# Mutating a minibinder against the strand surface of CopC

The surface this binder covers is built mainly from β-strands, where a phenylalanine, a proline and small side chains lie among lysines, glutamines and an arginine. It belongs to the copper resistance protein CopC from Hyphomicrobium.

Target sequence: MFRNKAHLIATALVLAASSPALAHEEAKGSHGGHVMEASGHHIEFVPSPTEVTFYLSDEAGKPIPSKDAKAKAFVQDGGKTTPLALTPADPDKLTAKLATPLTPGSKVAVTATMPDGHNLQARYVVP

The starting binder, 64 residues in three helices: SKEKEFEKLFDKLFNKFDKMSEKSKKKLDKAVTAYLNLWDDEENADELFKEMIKVLKEIIKELQ

Modelled complex:
């Protein structure tokens, strides 16, 4: 009669995915944009006909300074990819001016390196 | 790490986009498409990420 229920050493080795921290879609942000979470940051995408704006905040939604952040994006429209240079704008924004409005359904891939060394990655669909 | 390698490659191509041939720009289009589809295909994410890095490296080689 075996009473021994051995504790299994079977550690479920859920290997952390080595992919970049993937953004998870959340409700609309405080600026009416689409919020993605990346590496403990919130990034809110707000496009307009002449400009795109990304607002940076922490996990609690508190604004984070954009000064000295280095950010860039690729926009893909109709399968064609073009670069979009992002410039810090005080206090918590990354912006780029647009020569023409982004087409709804276009996709945007954003990367940013914060002054503290964190790397953020997010993906958006233009509404 | 692969994440840091990706960031370095992405940054380099961003800065040299205007010097890319049309053939290389089409390769970039395909790589970015795969990258943008990653969150819709979590099961294949690692393979897509590896292929994307490979394509970015090929484009960078062609720029030299």
């Amino acid at each position: 009669m075996f009473r021994n229920k051995a504790h299994l050493i079977a550690t479920a080795l859920v290997l952390a995915a080595s992919s970049p921290a993937l953004a998870h879609e959340e409700a609309k942000g405080s600026h009416g944009g689409h919020v993605m979470e990346a590496s403990g940051h919130h990034i809110e995408f707000v496009p307009s006909p002449t400009e795109v704006t990304f607002y940076l905040s922490d996990e609690a939604g508190k604004p984070i300074p954009s000064k000295d952040a280095k950010a860039k994006a690729f926009v893909q429209d109709g399968g064609k990819t073009t670069p979009l240079a992002l410039t810090p704008a005080d206090p918590d924004k990354l912006t780029a001016k647009l020569a023409t409005p982004l087409t709804p359904g276009s996709k945007v891939a954003v990367t940013a390196t914060m002054p503290d060394g964190h790397n953020l990655q997010a993906r958006y669909v233009v509404p | 790490s692969k994440e840091k390698e990706f960031e370095k490659l992405f940054d380099k191509l961003f800065n040299k986009f205007d010097k890319m041939s049309e053939k290389s720009k089409k390769k970039l289009d395909k790589a970015v498409t795969a990258y943008l589809n990653l969150w819709d295909d979590e099961e294949n994410a690692d393979e897509l990420f590896k292929e994307m890095i490979k394509v970015l490296k090929e484009i960078i080689k062609e720029l030299q």

All structures are computed, and every effect comes from comparing predicted interfaces rather than from measurement. Each trial mutates the working design, the best so far. Residues belong to the binder unless marked as the target's.

## Trial 1: D11S+D18A+W39Q

The predicted consequence of D11S+D18A+W39Q is strengthened binding. Ser11 still rests against target Lys72 but loses the salt bridge, Gln39 gives up tryptophan's packing with target Arg123, and position 18 stays off the interface. Meanwhile, Phe17 reaches target Phe74 and Leu38 gains a backbone hydrogen bond to target Arg123, which may outweigh the losses. All three mutations carry forward.

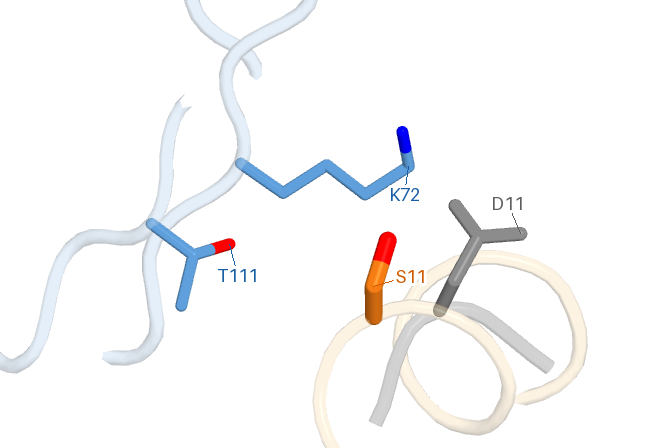
D11S near target Lys72 and Thr111, with the old side chain gray, the new one orange and target residues blue. Only one of the repeated predictions is pictured each time, with dashes for its possible hydrogen bonds; some don't hold up in repeat predictions, and the text doesn't count them.

## Trial 2: F6V+L28E

Checked in silico, F6V+L28E looks like a large downgrade. Leu28 lies against target Phe74 and Thr81, whereas Glu28 pairs with target Lys72 in a different binding orientation. A charge probably suits the aromatic patch poorly. Position 6 makes no lasting contact in either form.

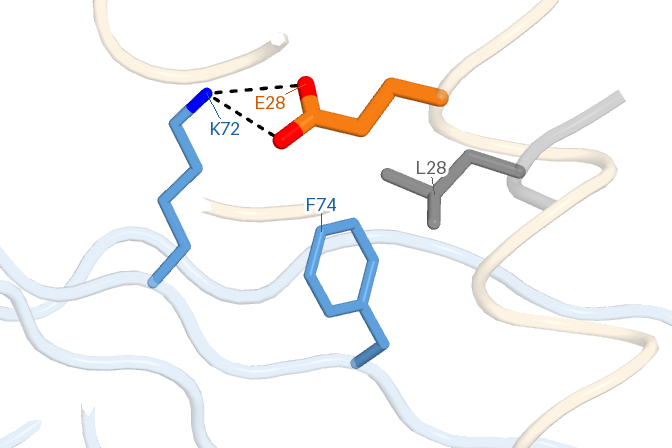
L28E near target Lys72 and Phe74, with the old binder overlaid on the new pose.

## Trial 3: F17Y+D29L

Given F17Y+D29L, predicted binding drops sharply, and the binder cannot be placed reliably. In the working design, Phe17 covers target Phe74, Thr81 and Pro83, while Asp29 hydrogen-bonds to the side chain and backbone of target Thr81. Leucine's side chain cannot make such bonds, a plausible cause.

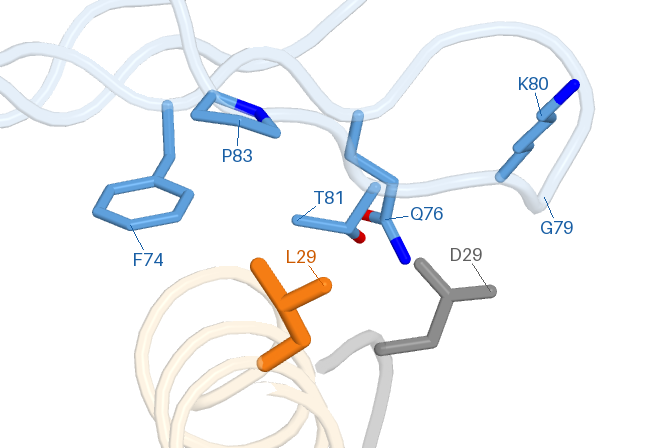
D29L near target Gln76, Lys80 and Thr81.

## Trial 4: E3K+F17L+L38Q

E3K+F17L+L38Q greatly destabilizes the modelled complex, leaving its geometry uncertain. Glu3 only grazes target Gln121, and Leu38 bonds through its backbone. Losing the Phe17 ring from target Phe74 and Pro83 is therefore a reasonable suspect, though it is not tested alone.

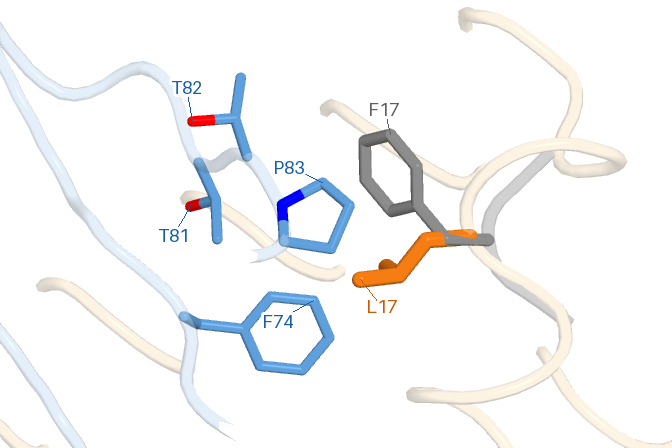
F17L overlaid on the earlier pose, near target Phe74, Thr81 and Pro83.

## Trial 5: F14H+L36E

The expected consequence of F14H+L36E is much weaker binding, with no dependable placement. Phe14 spans target Lys72 to Phe74 and Pro83 to Ala85. Leu36 nestles among target Gln76, Lys107, Ala109 and Arg123. Both replacements are more polar and probably match these packing surfaces poorly, despite the positive charges nearby.

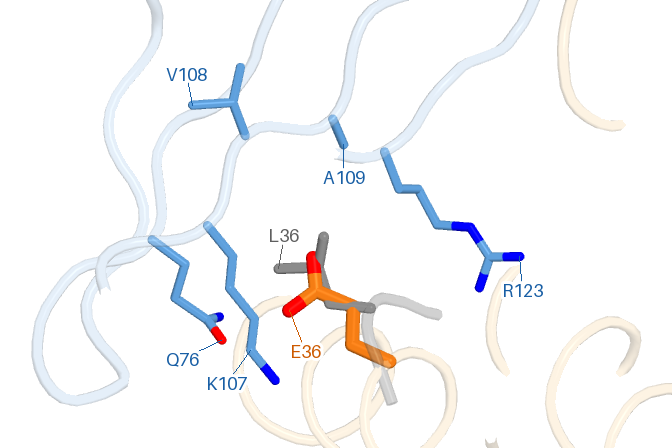
L36E overlaid on the earlier pose, near target Lys107, Ala109 and Arg123.

## Trial 6: T33N+E62A

In silico, T33N+E62A looks like a downgrade. Thr33 hydrogen-bonds to target Gln76, but Asn33 bonds to target Asn119, with the binder docked differently. Position 62, on helix 3, stays clear of the target, so the rearrangement more likely stems from position 33.

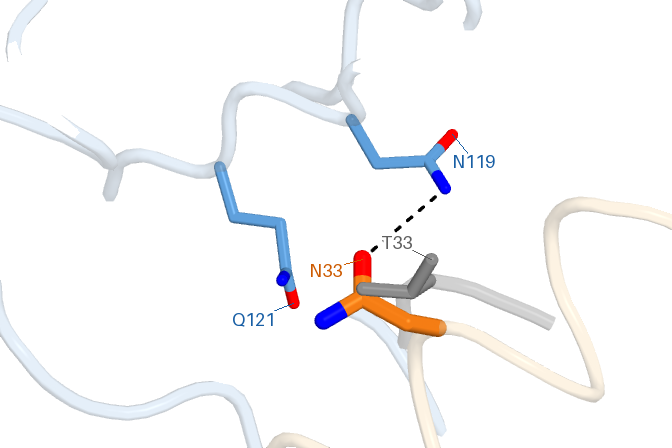
T33N near target Asn119 and Gln121, with the old binder overlaid on the new pose.

## Trial 7: F17S+L38Q

With F17S+L38Q, computed binding falls steeply, and no clear arrangement emerges. Serine is probably too small and polar to replace a ring against target Pro83. Gln38 could in principle keep the backbone bond to target Arg123, but it also appears in trial 4 and may share responsibility.

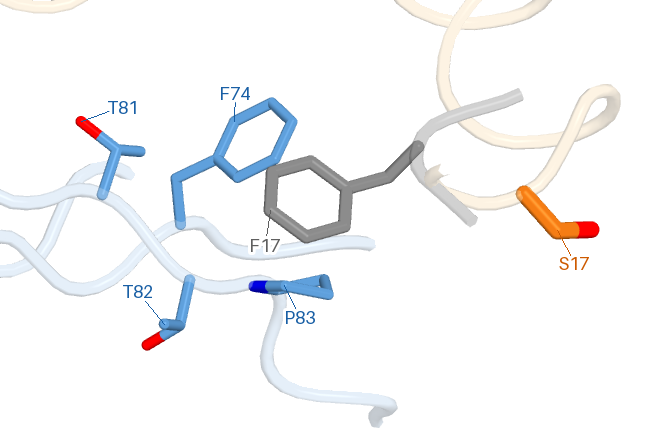
F17S overlaid on the earlier pose, near target Phe74, Thr81 and Pro83.

## Trial 8: F17Y+D29E

F17Y+D29E strongly destabilizes the predicted complex. Tyr17 still meets target Phe74 and Pro83, but Glu29 loses aspartate's hydrogen bonds to target Gln76 and Thr81, and the binder shifts. Glutamate keeps the charge and adds a methylene, suggesting that this site needs aspartate's shorter reach.

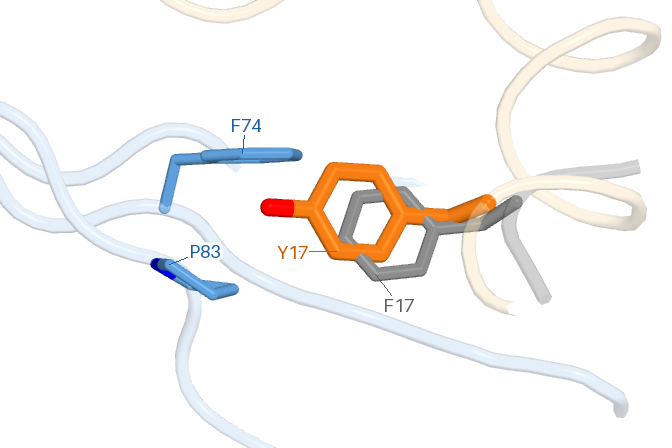
F17Y near target Phe74 and Pro83, with the old binder overlaid on the new pose.

## Trial 9: F14R+V32A

The modelled consequence of F14R+V32A is greatly weakened binding, without a trustworthy structure. Arginine would bring positive charge beside target Lys72, while alanine trims the valine resting on target Thr81. Either could contribute.

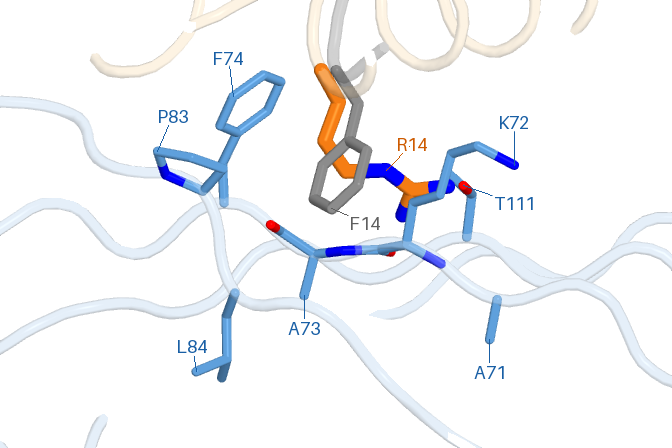
F14R overlaid on the earlier pose, near target Lys72, Phe74 and Pro83.

## Trial 10: F14G+L38E

Checked computationally, F14G+L38E looks like a wash. Gly14 loses all the ring's packing, while Glu38 keeps the backbone bond to target Arg123. The binder shifts, with Ser1 hydrogen-bonding to target Asn119 and Glu3 to target Gln121. These bonds may compensate, though they do not fully explain the tolerance. Neither mutation is kept.

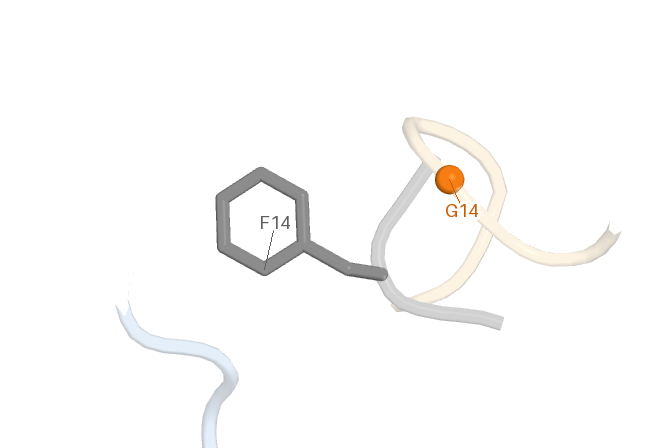
F14G with the old binder overlaid on the new pose and no target residue close enough to draw.

## Trial 11: N15D+T33A

Given N15D+T33A, predicted binding rises. Asp15 turns a glancing contact with target Lys72 into a salt bridge. Ser11 now hydrogen-bonds to that lysine, and Glu7 to target Thr111. Ala33 gives up the bond to target Gln76, apparently an affordable loss beside the new charge pair. Both mutations join the working design.

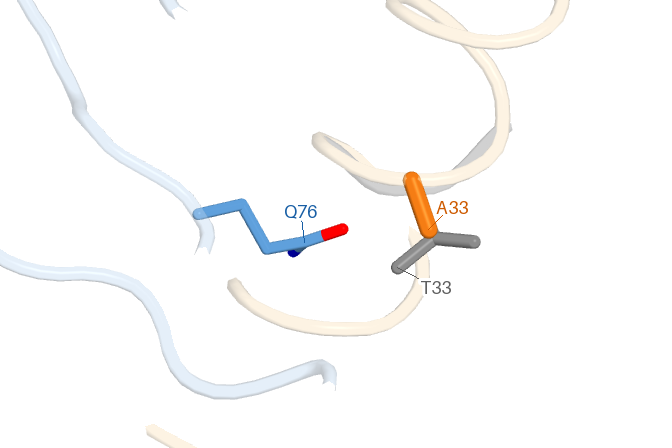
T33A beside target Gln76.

## Trial 12: E7S+V32S

E7S+V32S destabilizes the computed complex. The shorter Ser7 loses the hydrogen bond to target Thr111 and the contact with target Asn119. Ser32 touches target Phe74 and Thr81 but offers less nonpolar surface than valine. Phe10 also loses its packing with target Ala109 and Thr111, which may add to the cost.

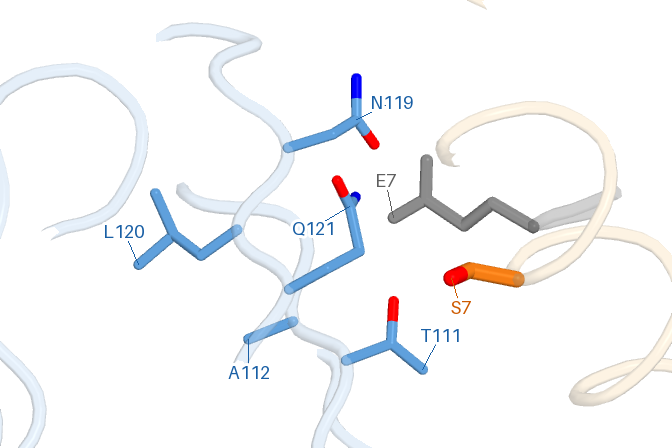
E7S near target Thr111, Asn119 and Gln121.

## Trial 13: A33D+Y35D

The predicted consequence of A33D+Y35D is far weaker binding. Asp35 gains a salt bridge with target Arg123 but loses tyrosine's packing against target Ala109 and Arg123 and its hydrogen bond to target Gln121. Position 33 still only brushes target Gln76. The charge pair seems a poor substitute for the ring.

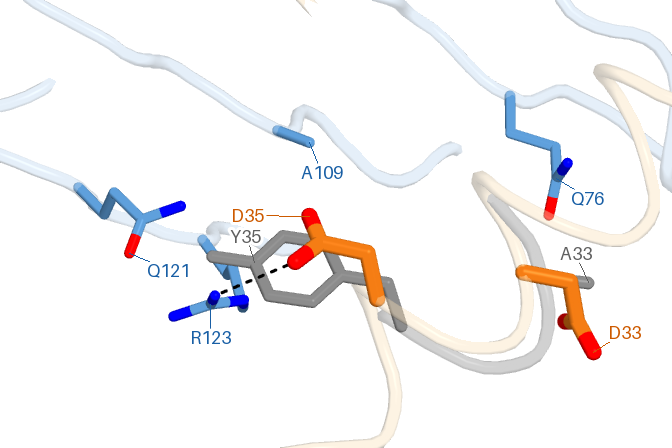
A33D+Y35D near target Gln76, Ala109, Gln121 and Arg123.

## Trial 14: L28H+N37Y

In silico, L28H+N37Y looks like a major downgrade, and the binder's position becomes unclear. Histidine puts polarity where Leu28 meets target Phe74, while bulky tyrosine replaces an asparagine hydrogen-bonded to target Lys107. Either change could disrupt the seating of helix 2.

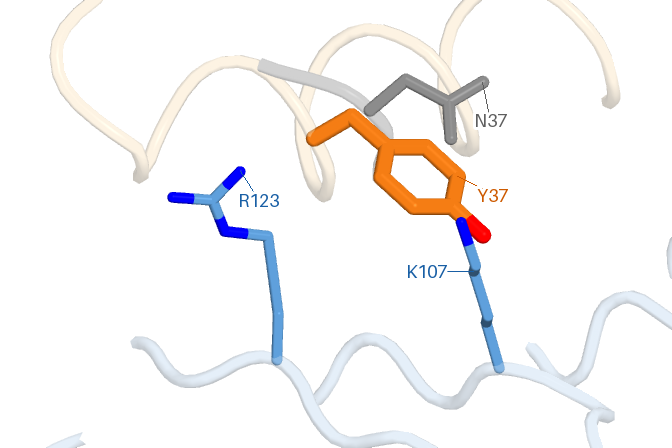
N37Y overlaid on the earlier pose, near target Lys107 and Arg123.

## Trial 15: F14W+Y35D

With F14W+Y35D, expected binding drops sharply. Trp14 keeps phenylalanine's contacts and adds hydrogen bonds to the backbone of target Ala73 and Leu84. Asp35 again pairs with target Arg123, while Leu38 and Asp40 lose their bonds to it. The echo of trial 13 suggests that Asp35 diverts the arginine from its other partners.

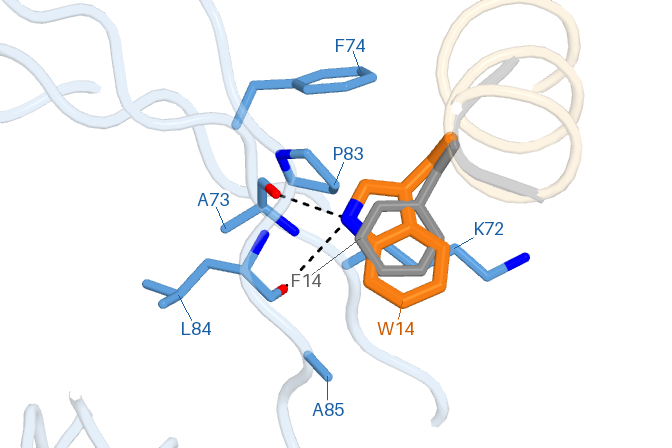
F14W near target Ala73, Phe74 and Leu84, with the old binder overlaid on the new pose.

## Trial 16: F17Y+L38I

F17Y+L38I stabilizes the modelled complex. Tyr17 stays against target Pro83 and hydrogen-bonds to the backbone of target Thr81, plausibly through its added hydroxyl. Ile38 preserves the backbone bond to target Arg123, and Glu7 switches from target Thr111 to Thr113. Both mutations are kept. In hindsight, the losses in trials 3 and 8 probably reflect replacing Asp29.

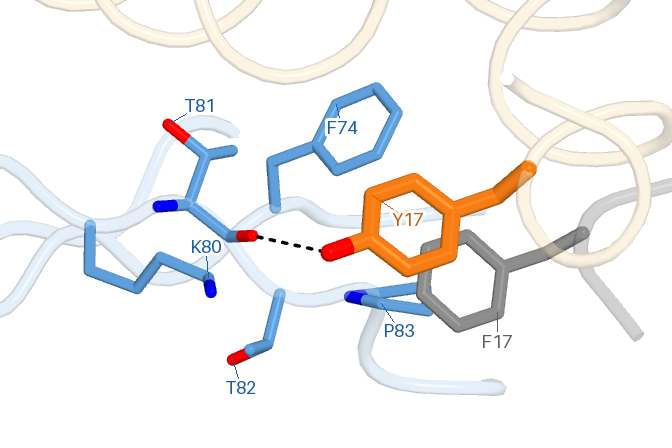
F17Y near target Phe74, Thr81 and Pro83.

## Trial 17: Y35N+L36I

The computed consequence of Y35N+L36I is severely weakened binding. Asn35 hardly reaches the target, Ile36 loses leucine's contacts with target Gln76 and Arg123, and Asn37 releases target Lys107. Reshaping both neighbours appears to loosen this end of helix 2.

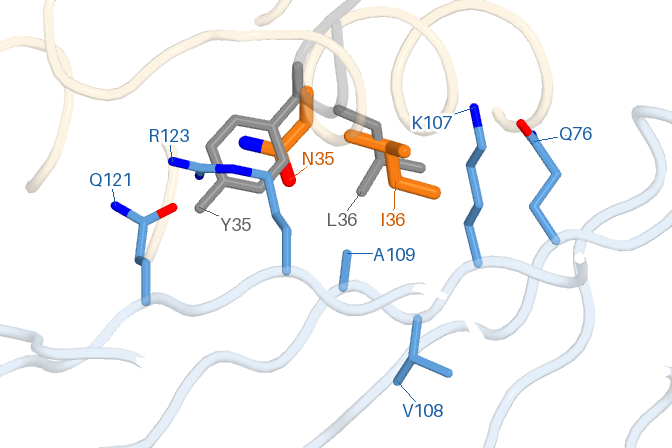
Y35N+L36I near target Gln76, Lys107, Ala109 and Arg123.

## Trial 18: E7I+Y35N

Checked in silico, E7I+Y35N comes out about even. Ile7 trades a hydrogen bond to target Thr113 for packing across target Thr111, Asn119 and Gln121. With Leu36 present, Asn35 hydrogen-bonds to target Gln121 and Arg123. These contacts may offset the missing ring, but the working design stays unchanged.

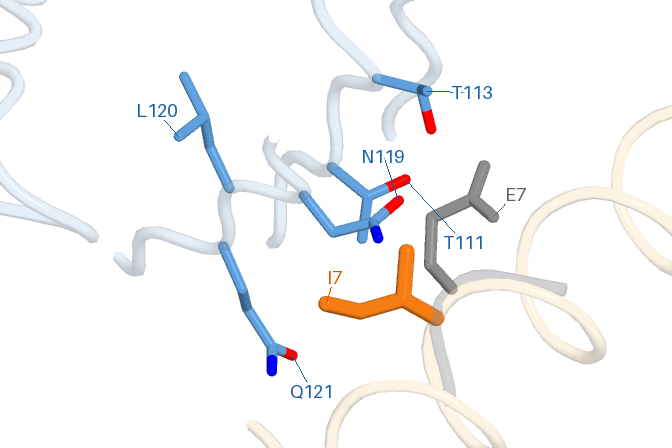
E7I near target Thr111, Thr113, Asn119 and Gln121.

## Trial 19: K8N+L36I

Given K8N+L36I, predicted binding drops. Position 8 has no stable contact before or after. Ile36 retains only target Lys107, and Asn37 again loses its bond to that lysine. Isoleucine branches closer to the backbone than leucine and probably fills this site less well.

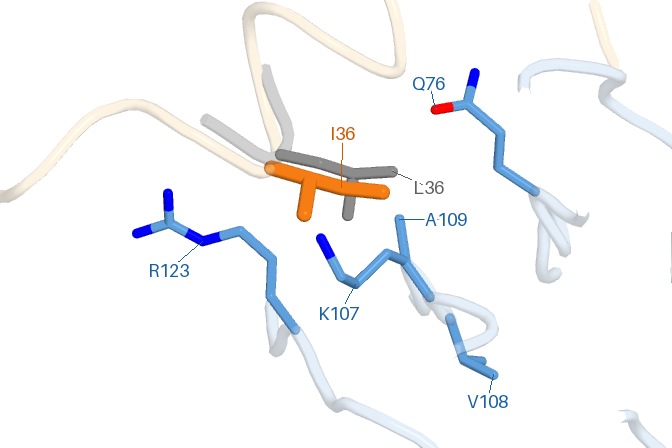
L36I near target Gln76, Lys107, Ala109 and Arg123.

## The final design

The best design comes from trial 16 and carries D11S+N15D+F17Y+D18A+T33A+L38I+W39Q. It is predicted to bind far better than the starting design, with a confidently modelled interface.

Final sequence: SKEKEFEKLFSKLFDKYAKMSEKSKKKLDKAVAAYLNIQDDEENADELFKEMIKVLKEIIKELQ

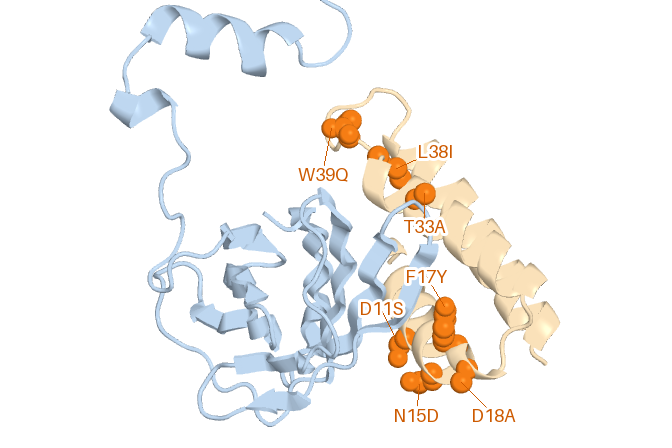
The final complex, with the target pale blue, the binder pale orange and the mutated side chains as orange spheres.

## What this target wants from a binder

The predictions favor a nonpolar centre, with Phe10, Phe14 and Leu28 around target Phe74 and Val32 against target Thr81. Position 17 suits a ring over target Pro83, with tyrosine also able to bond to the target's backbone. Shape appears to matter at Asp29, which bonds to target Gln76 and Thr81, and at Leu36, which reaches target Gln76, Lys107, Ala109 and Arg123.

At the edges, they favor Ser11 and acidic Asp15 beside target Lys72, and Tyr35, Asp40 and the backbone of residue 38 around target Arg123.

They disfavor glutamate or leucine at 29, isoleucine or glutamate at 36, aspartate at 35, polar residues at 28, smaller residues at 17 or 32, and histidine or arginine at 14. Gly14 and Asn35 each break even in one combination, so those rings are not indispensable. Because every mutation comes with a partner, these preferences remain inferences.